# Editing a minibinder against a Pirellulaceae sigma factor

The target is an RNA polymerase sigma factor from Pirellulaceae, or possibly one domain of it.

Target sequence: MNDAPTNQSTNSCLLREHGQSVWNVIVRLLGDDGHDAADCFQQTYLQYAAQADKKSPVRNPNALLKKIAAARAIDLVRRRIRERGRTTVAEPDSMPAQRSFNPEAVLAEEELREALRFALIEIPPDQATAFVLTAIEEVSHEDAASVLGVTVNHLGVLLFRARKVLQTKLSVFAPEGRAK

Starting binder sequence: SEIDELFLEISFYILIFIYNIYRKNGDGDEKIKEVIKRFIERLEKLASNGSEEAREYLEEFEKYKQ

Here is the predicted structure of the unmutated complex.
Amino acid sequence: MNDAPTNQSTNSCLLREHGQSVWNVIVRLLGDDGHDAADCFQQTYLQYAAQADKKSPVRNPNALLKKIAAARAIDLVRRRIRERGRTTVAEPDSMPAQRSFNPEAVLAEEELREALRFALIEIPPDQATAFVLTAIEEVSHEDAASVLGVTVNHLGVLLFRARKVLQTKLSVFAPEGRAK
Amino acid sequence: SEIDELFLEISFYILIFIYNIYRKNGDGDEKIKEVIKRFIERLEKLASNGSEEAREYLEEFEKYKQ
């Protein structure tokens, strides 16, 4: 059983402490853990190190790492969708996964995740990043505003705009009682 | 330079982190295995171009695997 390396550094500590949550942000947004996820993960930490100000310590390293990771992953999703002219993503042929009596609700979860990914790339990057940080990663509004470099009020505007677009793009998944 | 040293340090610790994920998954996660291979090849290229730090990180990684 291998032990961790004995060389300790700020970056090694940040990886031990935050690595799994940052990795999960990237994998969740990309939908896989291949080369792009690993490159995104590496570039996230390189960018964090470049942005860290020795005169002003980073207040919430986890929030800043997640912000960088989300922004970079969203950019990668955009590039991938441009390359997805090929249809390798469709997988309708699973063994008989039993559909519920309300198949719209059951199938919507899988389709909702992909629709969310497509919707996130259609809104401005700051709005998409704000949404990921607060609604998905549950970063506090104060910390999200801080790492985005905006006021809490401005974050509210970003989130309102993001939700408006997402509501439009995702309206087909809404329960029957909600107007589209 | 300091930037080159930072790049190598982060690359090495990312390699360790991803290797630990690979061990946890255990069952031939081919995507992670290819990622590990790519990181090692990157370090090998730097070492062959004269980077003593990259060579030392490669040796340290081999010891870590044991």
């Amino acid at each position: 059983m291998n032990d961790a390396p004995t060389n300790q550094s700020t970056n090694s500590c940040l990886l031990r402490e935050h690595g799994q949550s940052v990795w999960n942000v990237i994998v969740r947004l990309l939908g896989d853990d291949g080369h792009d996820a690993a490159d995104c993960f590496q570039q996230t930490y390189l960018q964090y190190a470049a942005q860290a100000d020795k005169k002003s310590p980073v207040r919430n390293p986890n929030a800043l790492l997640k912000k960088i990771a989300a922004a970079r992953a969203i950019d990668l999703v955009r590039r991938r969708i441009r390359e997805r002219g090929r249809t390798t993503v469709a997988e309708p042929d699973s063994m008989p996964a039993q559909r519920s009596f309300n198949p719209e609700a059951v199938l919507a979860e899988e389709e909702l995740r992909e629709a969310l990914r497509f919707a996130l790339i259609e809104i401005p990057p700051d709005q998409a990043t704000a949404f990921v940080l607060t609604a998905i990663e549950e970063v506090s509004h104060e910390d999200a505003a801080s790492v985005l470099g905006v006021t809490v009020n401005h974050l509210g505007v970003l989130l309102f705009r993001a939700r408006k677009v997402l509501q439009t793009k995702l309206s087909v998944f809404a329960p029957e009682g909600r107007a589209k | 330079s300091e930037i080159d040293e930072l790049f190598l340090e982060i690359s090495f610790y990312i390699l360790i982190f991803i290797y630990n994920i690979y061990r946890k998954n255990g069952d031939g996660d081919e995507k992670i295995k290819e990622v590990i291979k790519r990181f090692i090849e990157r370090l090998e290229k730097l070492a062959s171009n004269g980077s003593e730090e990259a060579r030392e990180y490669l040796e340290e990684f081999e010891k870590y695997k044991q």

All structures and effects on binding here are computed from a model's assessment of the interface, not measured.

## The target-facing side of helix 1

Step 1. What happens when S11K puts a lysine on the binder's first helix?

Prediction: The edit is damaging, and the starting design remains the current lead. Binder S11 hydrogen-bonds to target Q42, whereas the lysine variant cannot be placed reliably on the target. A long, charged side chain may not fit here.

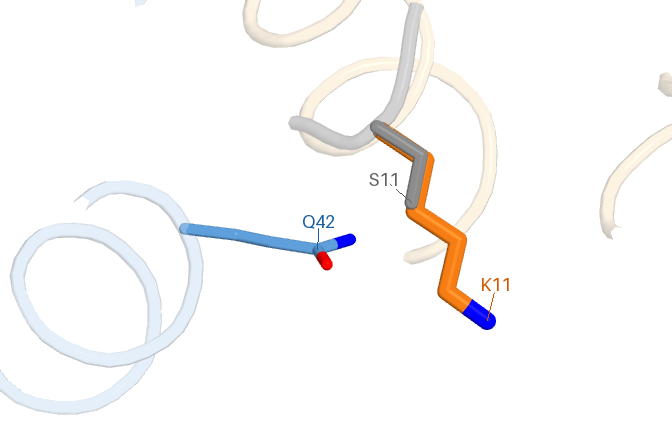
S11K overlaid on the earlier pose beside target Q42, with the old side chain gray, the new one orange and the target's residues blue. In every panel, a dashed line is a polar contact in that particular model; only those that persist from model to model count as bonds in the text.

Step 2. How does the binder fare with Y13L, which trades an aromatic ring for a branched chain?

Prediction: It ranks far better and becomes the current lead. Binder Y13 rests against target S12 and L15; leucine keeps both and adds target N11. Binder L6 also gains contact with target L46, suggesting that the smaller side chain lets the helix settle more snugly.

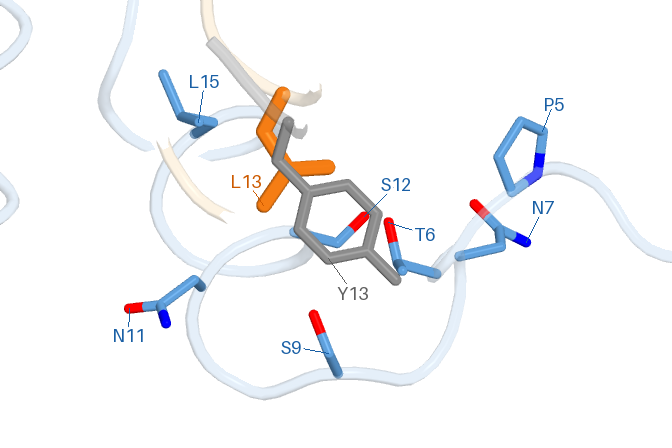
Y13L among target P5, T6, N7, S9, N11, S12 and L15.

Step 3. What does adding a hydroxyl through F7Y do?

Prediction: The edit is strongly advantageous and is carried forward. Binder F7 lies against target L46, while Y7 only grazes target Q42 and L46, so the contacts do not explain the gain. Perhaps a more polar ring suits the edge of the interface.

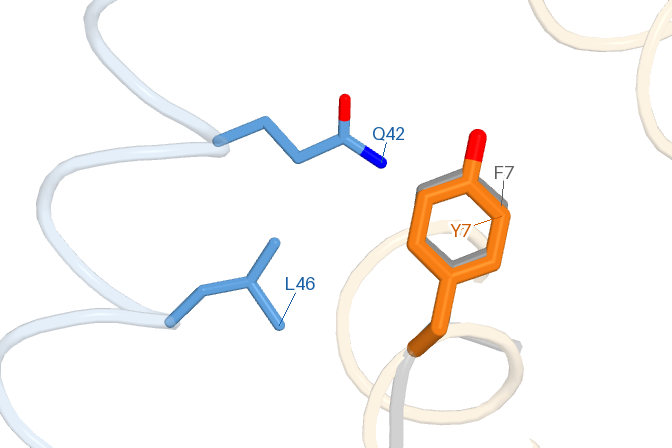
F7Y beside target Q42 and L46.

Step 4. What follows when I10S makes a nonpolar position small and polar?

Prediction: This variant ranks worse than the current lead. Binder I10 nestles against target N11, Y45 and L46, and serine exchanges that packing for a hydrogen bond to target Q42. Binder Y7 gains contact with target Q42, but binder L6 and F39 lose target L46 and Q42, respectively, and binder E2 nears the like-charged target D53. The new bond probably cannot repay the lost hydrophobic packing.

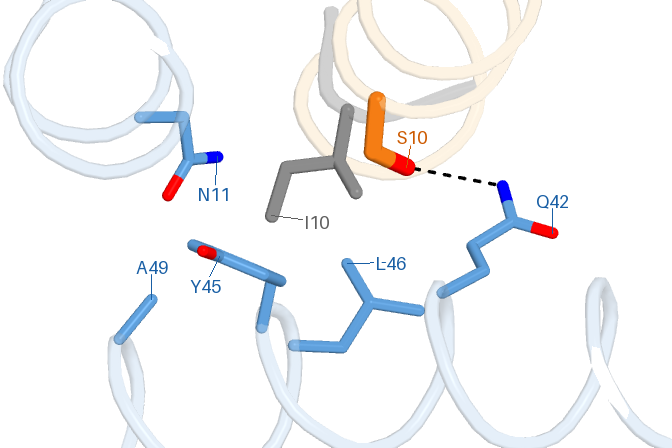
I10S with target N11, Q42, Y45, L46 and A49.

Step 5. One helical turn along, what is the effect of I14H?

Prediction: It is severely damaging. Binder I14 sits against target L15, F41 and Q42, and with histidine the model finds no dependable arrangement of the complex. A polar ring is probably a poor match for this largely oily patch.

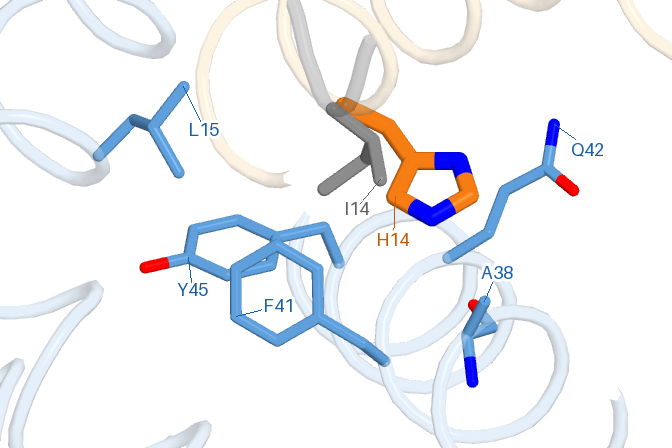
I14H with target L15, A38, F41, Q42 and Y45.

## Helix 2, opposite target H35

Step 6. How does V35Y, on the binder's second helix, compare with the current lead?

Prediction: It ranks far worse. Binder V35 lies against target G34 and H35, while the tyrosine variant's placement is uncertain. Packing against glycine means approaching the backbone closely, which may leave no room for a large ring.

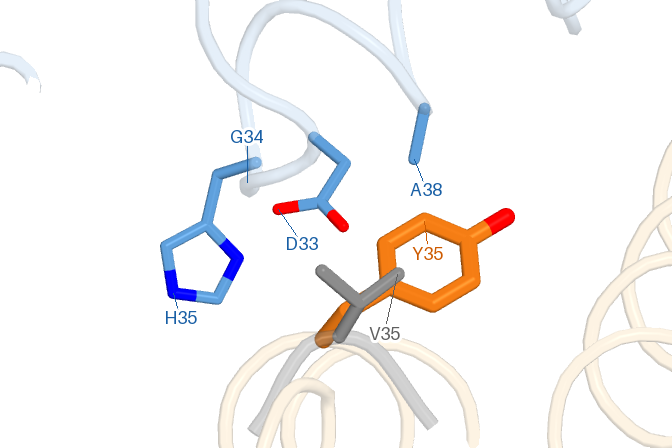
V35Y overlaid on the earlier pose, with target D33, G34, H35 and A38.

Step 7. What comes of reversing the neighboring charge with E34R?

Prediction: The edit is tolerated, ranking about the same, and is not kept. Either side chain only brushes target H35. Binder K31 gains a salt bridge to target D33, with no evident net benefit.

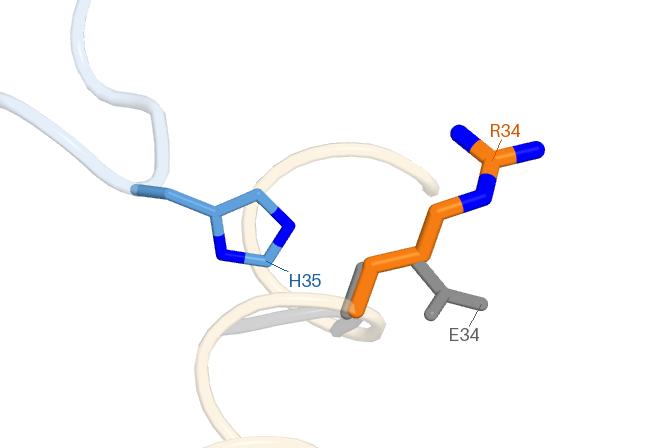
E34R beside target H35.

## Along helices 1 and 3

Step 8. Back on helix 1, what happens when E9M removes a charge?

Prediction: The design ranks far worse. Binder E9 hydrogen-bonds to target S9 and N11, whereas methionine simply leans on target Q8 and N11. Binder L6 also loses target L46, and binder I18 loses target W23. The glutamate's bonds may help hold the whole helix in position.

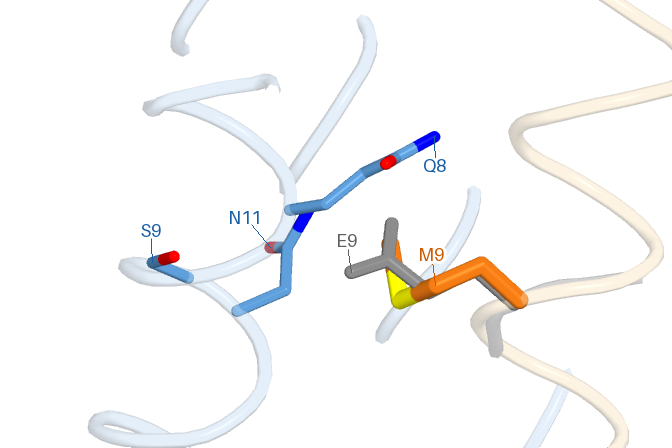
E9M with target Q8, S9 and N11.

Step 9. How does the larger ring of F17W fare on the same helix?

Prediction: It is highly damaging. Binder F17 fits among target L15, G19, Q20, W23 and F41. Tryptophan keeps these contacts except for target W23, suggesting that its fused rings cannot sit as phenylalanine does.

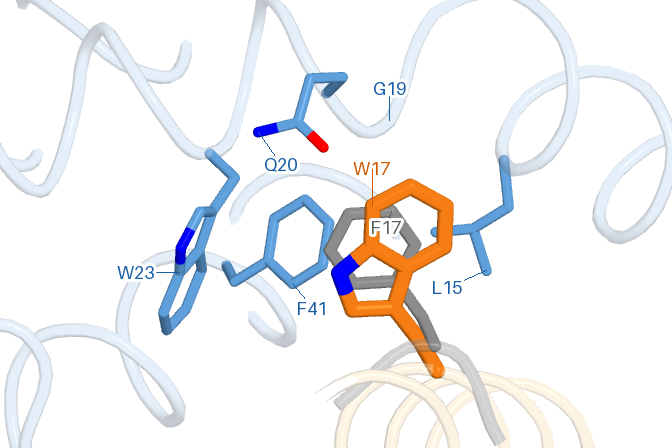
F17W among target L15, G19, Q20, W23 and F41.

Step 10. What about I10M, which is nonpolar like isoleucine but longer?

Prediction: The variant ranks worse. Methionine retains the contacts with target N11, Y45 and L46 and reaches target L15, which binder I14 stops touching. The contacts alone do not explain the decline; the stiffer, branched isoleucine may fill this site better.

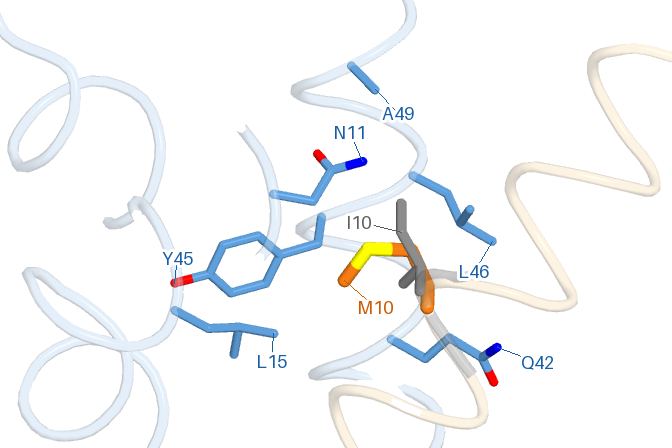
I10M with target N11, L15, Q42, Y45, L46 and A49.

Step 11. What does E60G do on the binder's third helix?

Prediction: The edit is very damaging. Binder E60 has no consistent contact with the target, yet the glycine variant has no trustworthy docked position. Lost contacts cannot account for this. Glycine tends to destabilize helices, so the binder's own fold may suffer.

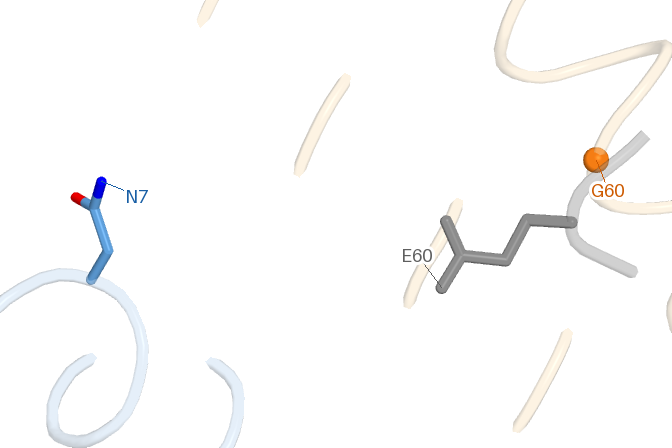
E60G with target N7.

Step 12. What results when I14V shortens a side chain on helix 1?

Prediction: This edit is advantageous and joins Y13L and F7Y in the current lead. Valine keeps isoleucine's contacts with target F41 and Q42 but gives up target L15. Taken with I14H, this suggests that a compact, nonpolar side chain fits best, perhaps by easing crowding.

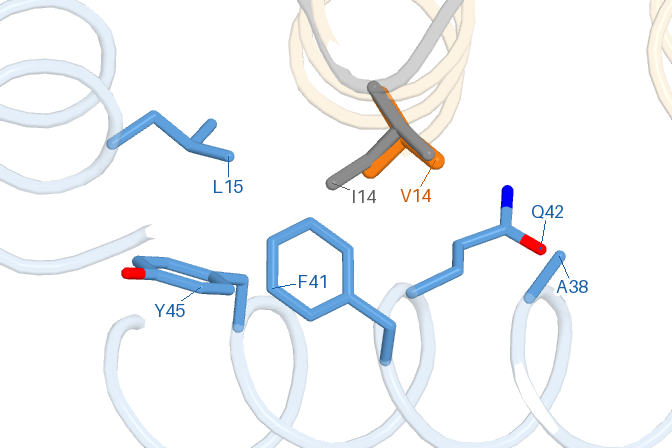
I14V with target L15, A38, F41, Q42 and Y45.

Step 13. How does E9D, the same charge on a shorter side chain, compare?

Prediction: It ranks worse than the current lead. Aspartate keeps the hydrogen bond to target N11 but loses glutamate's packing against that residue and its bond to target S9. Together with E9M, this implies that both reach and polarity matter.

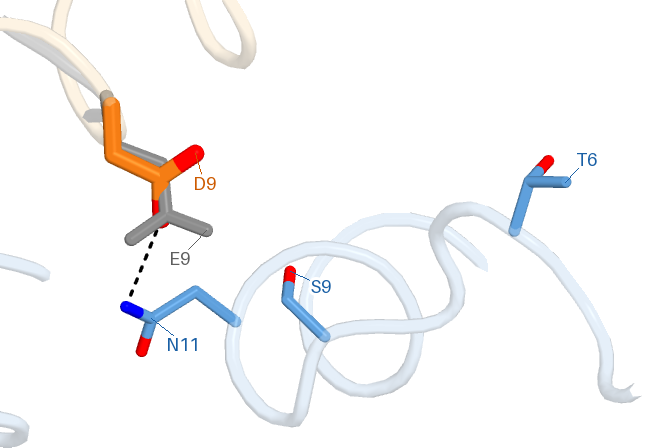
E9D with target T6, S9 and N11.

## Around target W23 and Q42

Step 14. What happens when I21F adds an aromatic ring farther along helix 1?

Prediction: The edit is damaging. Both isoleucine and phenylalanine rest on target W23, so the contacts offer no clear cause. The ring adds bulk without finding a new partner.

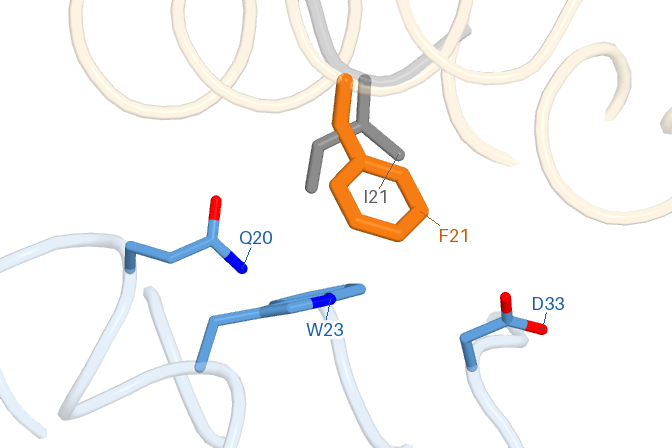
I21F with target Q20, W23 and D33.

Step 15. What does a positive charge do when introduced by F17R?

Prediction: The design ranks far worse. Binder F17 is surrounded by target L15, G19, Q20, W23 and F41, and the arginine variant cannot be docked with any certainty. Burying a charge among mostly nonpolar neighbors is probably costly.

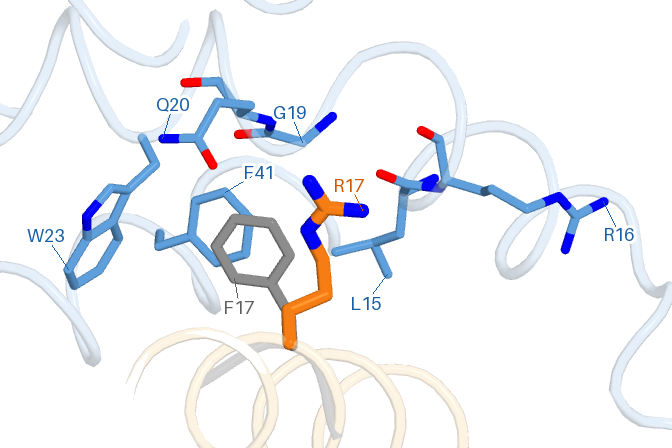
F17R overlaid on the earlier pose, with target L15, R16, G19, Q20, W23 and F41.

Step 16. And F17V, which makes that position small and nonpolar?

Prediction: It is severely damaging. Valine still touches target L15 and F41 but no longer reaches G19, Q20 or W23. Binder V35 gains target A38, and binder R42 swaps its salt bridge with target D39 for a hydrogen bond to target Q42. Valine appears to leave much of the ring's site empty.

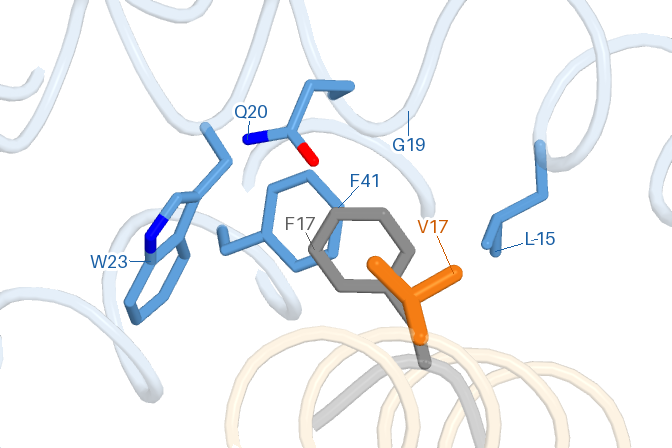
F17V among target L15, G19, Q20, W23 and F41.

Step 17. What changes when S11T adds a methyl group beside the hydroxyl?

Prediction: The edit is tolerated, ranking about level with the current lead, which stays in place. Threonine preserves serine's hydrogen bond to target Q42. Binder R42 also bonds to that glutamine, while binder L6 loses target L46. Given the lysine result, a small hydroxyl-bearing residue seems suited here.

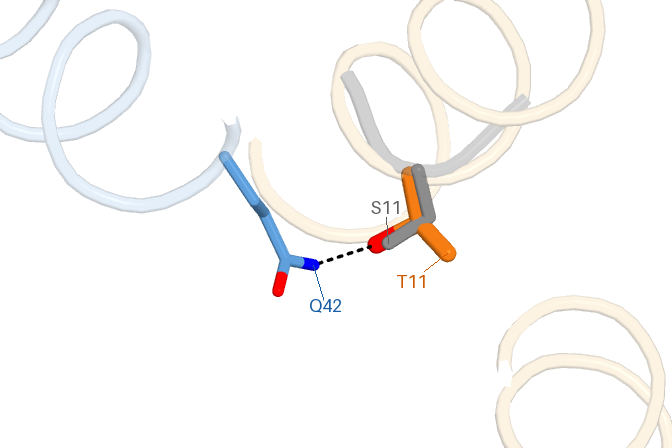
S11T beside target Q42.

Step 18. How does the flexible nonpolar chain of F17M fare?

Prediction: It ranks far worse. Methionine reaches target L15, G19 and F41 but misses Q20 and W23, while binder V35 gains target A38 and binder R42 bonds to target Q42. Tryptophan, valine and methionine all lose target W23, suggesting that phenylalanine's shape matters beyond its hydrophobicity.

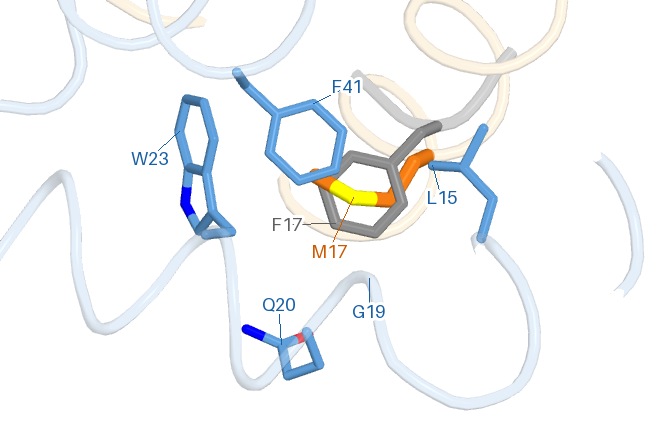
F17M among target L15, G19, Q20, W23 and F41.

## The interface as a whole

The best design carries F7Y, Y13L and I14V. It ranks far better than the start, and its interface is predicted with confidence.

Final binder sequence: SEIDELYLEISFLVLIFIYNIYRKNGDGDEKIKEVIKRFIERLEKLASNGSEEAREYLEEFEKYKQ

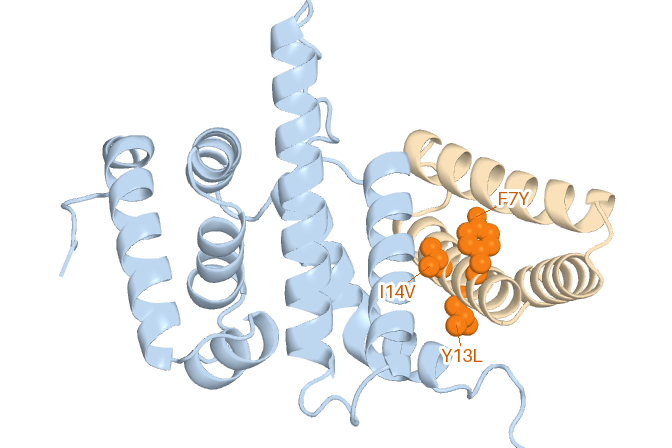
The final complex, with the target pale blue, the binder pale orange and the side chains from F7Y, Y13L and I14V as orange spheres.

The predictions favor a closely fitted nonpolar stripe on binder helix 1: isoleucine at 10 against target Y45 and L46, leucine at 13 against target N11, S12 and L15, valine at 14 against target F41 and Q42, phenylalanine at 17 spanning target L15, W23 and F41, and isoleucine at 21 on target W23.

Beside that stripe, they favor tyrosine at binder position 7, glutamate at 9 to reach target S9 and N11, and serine or threonine at 11 for target Q42. On helix 2, compact binder V35 suits target G34 and H35. Binder R42 pairs with target D39, although no edit tests that position.

The predictions disfavor extra bulk at binder positions 21 and 35, lysine at 11, a shorter or nonpolar residue at 9, the polar replacements tried at 10 and 14, methionine at 10, every alternative tried at 17, and glycine at 60 in helix 3.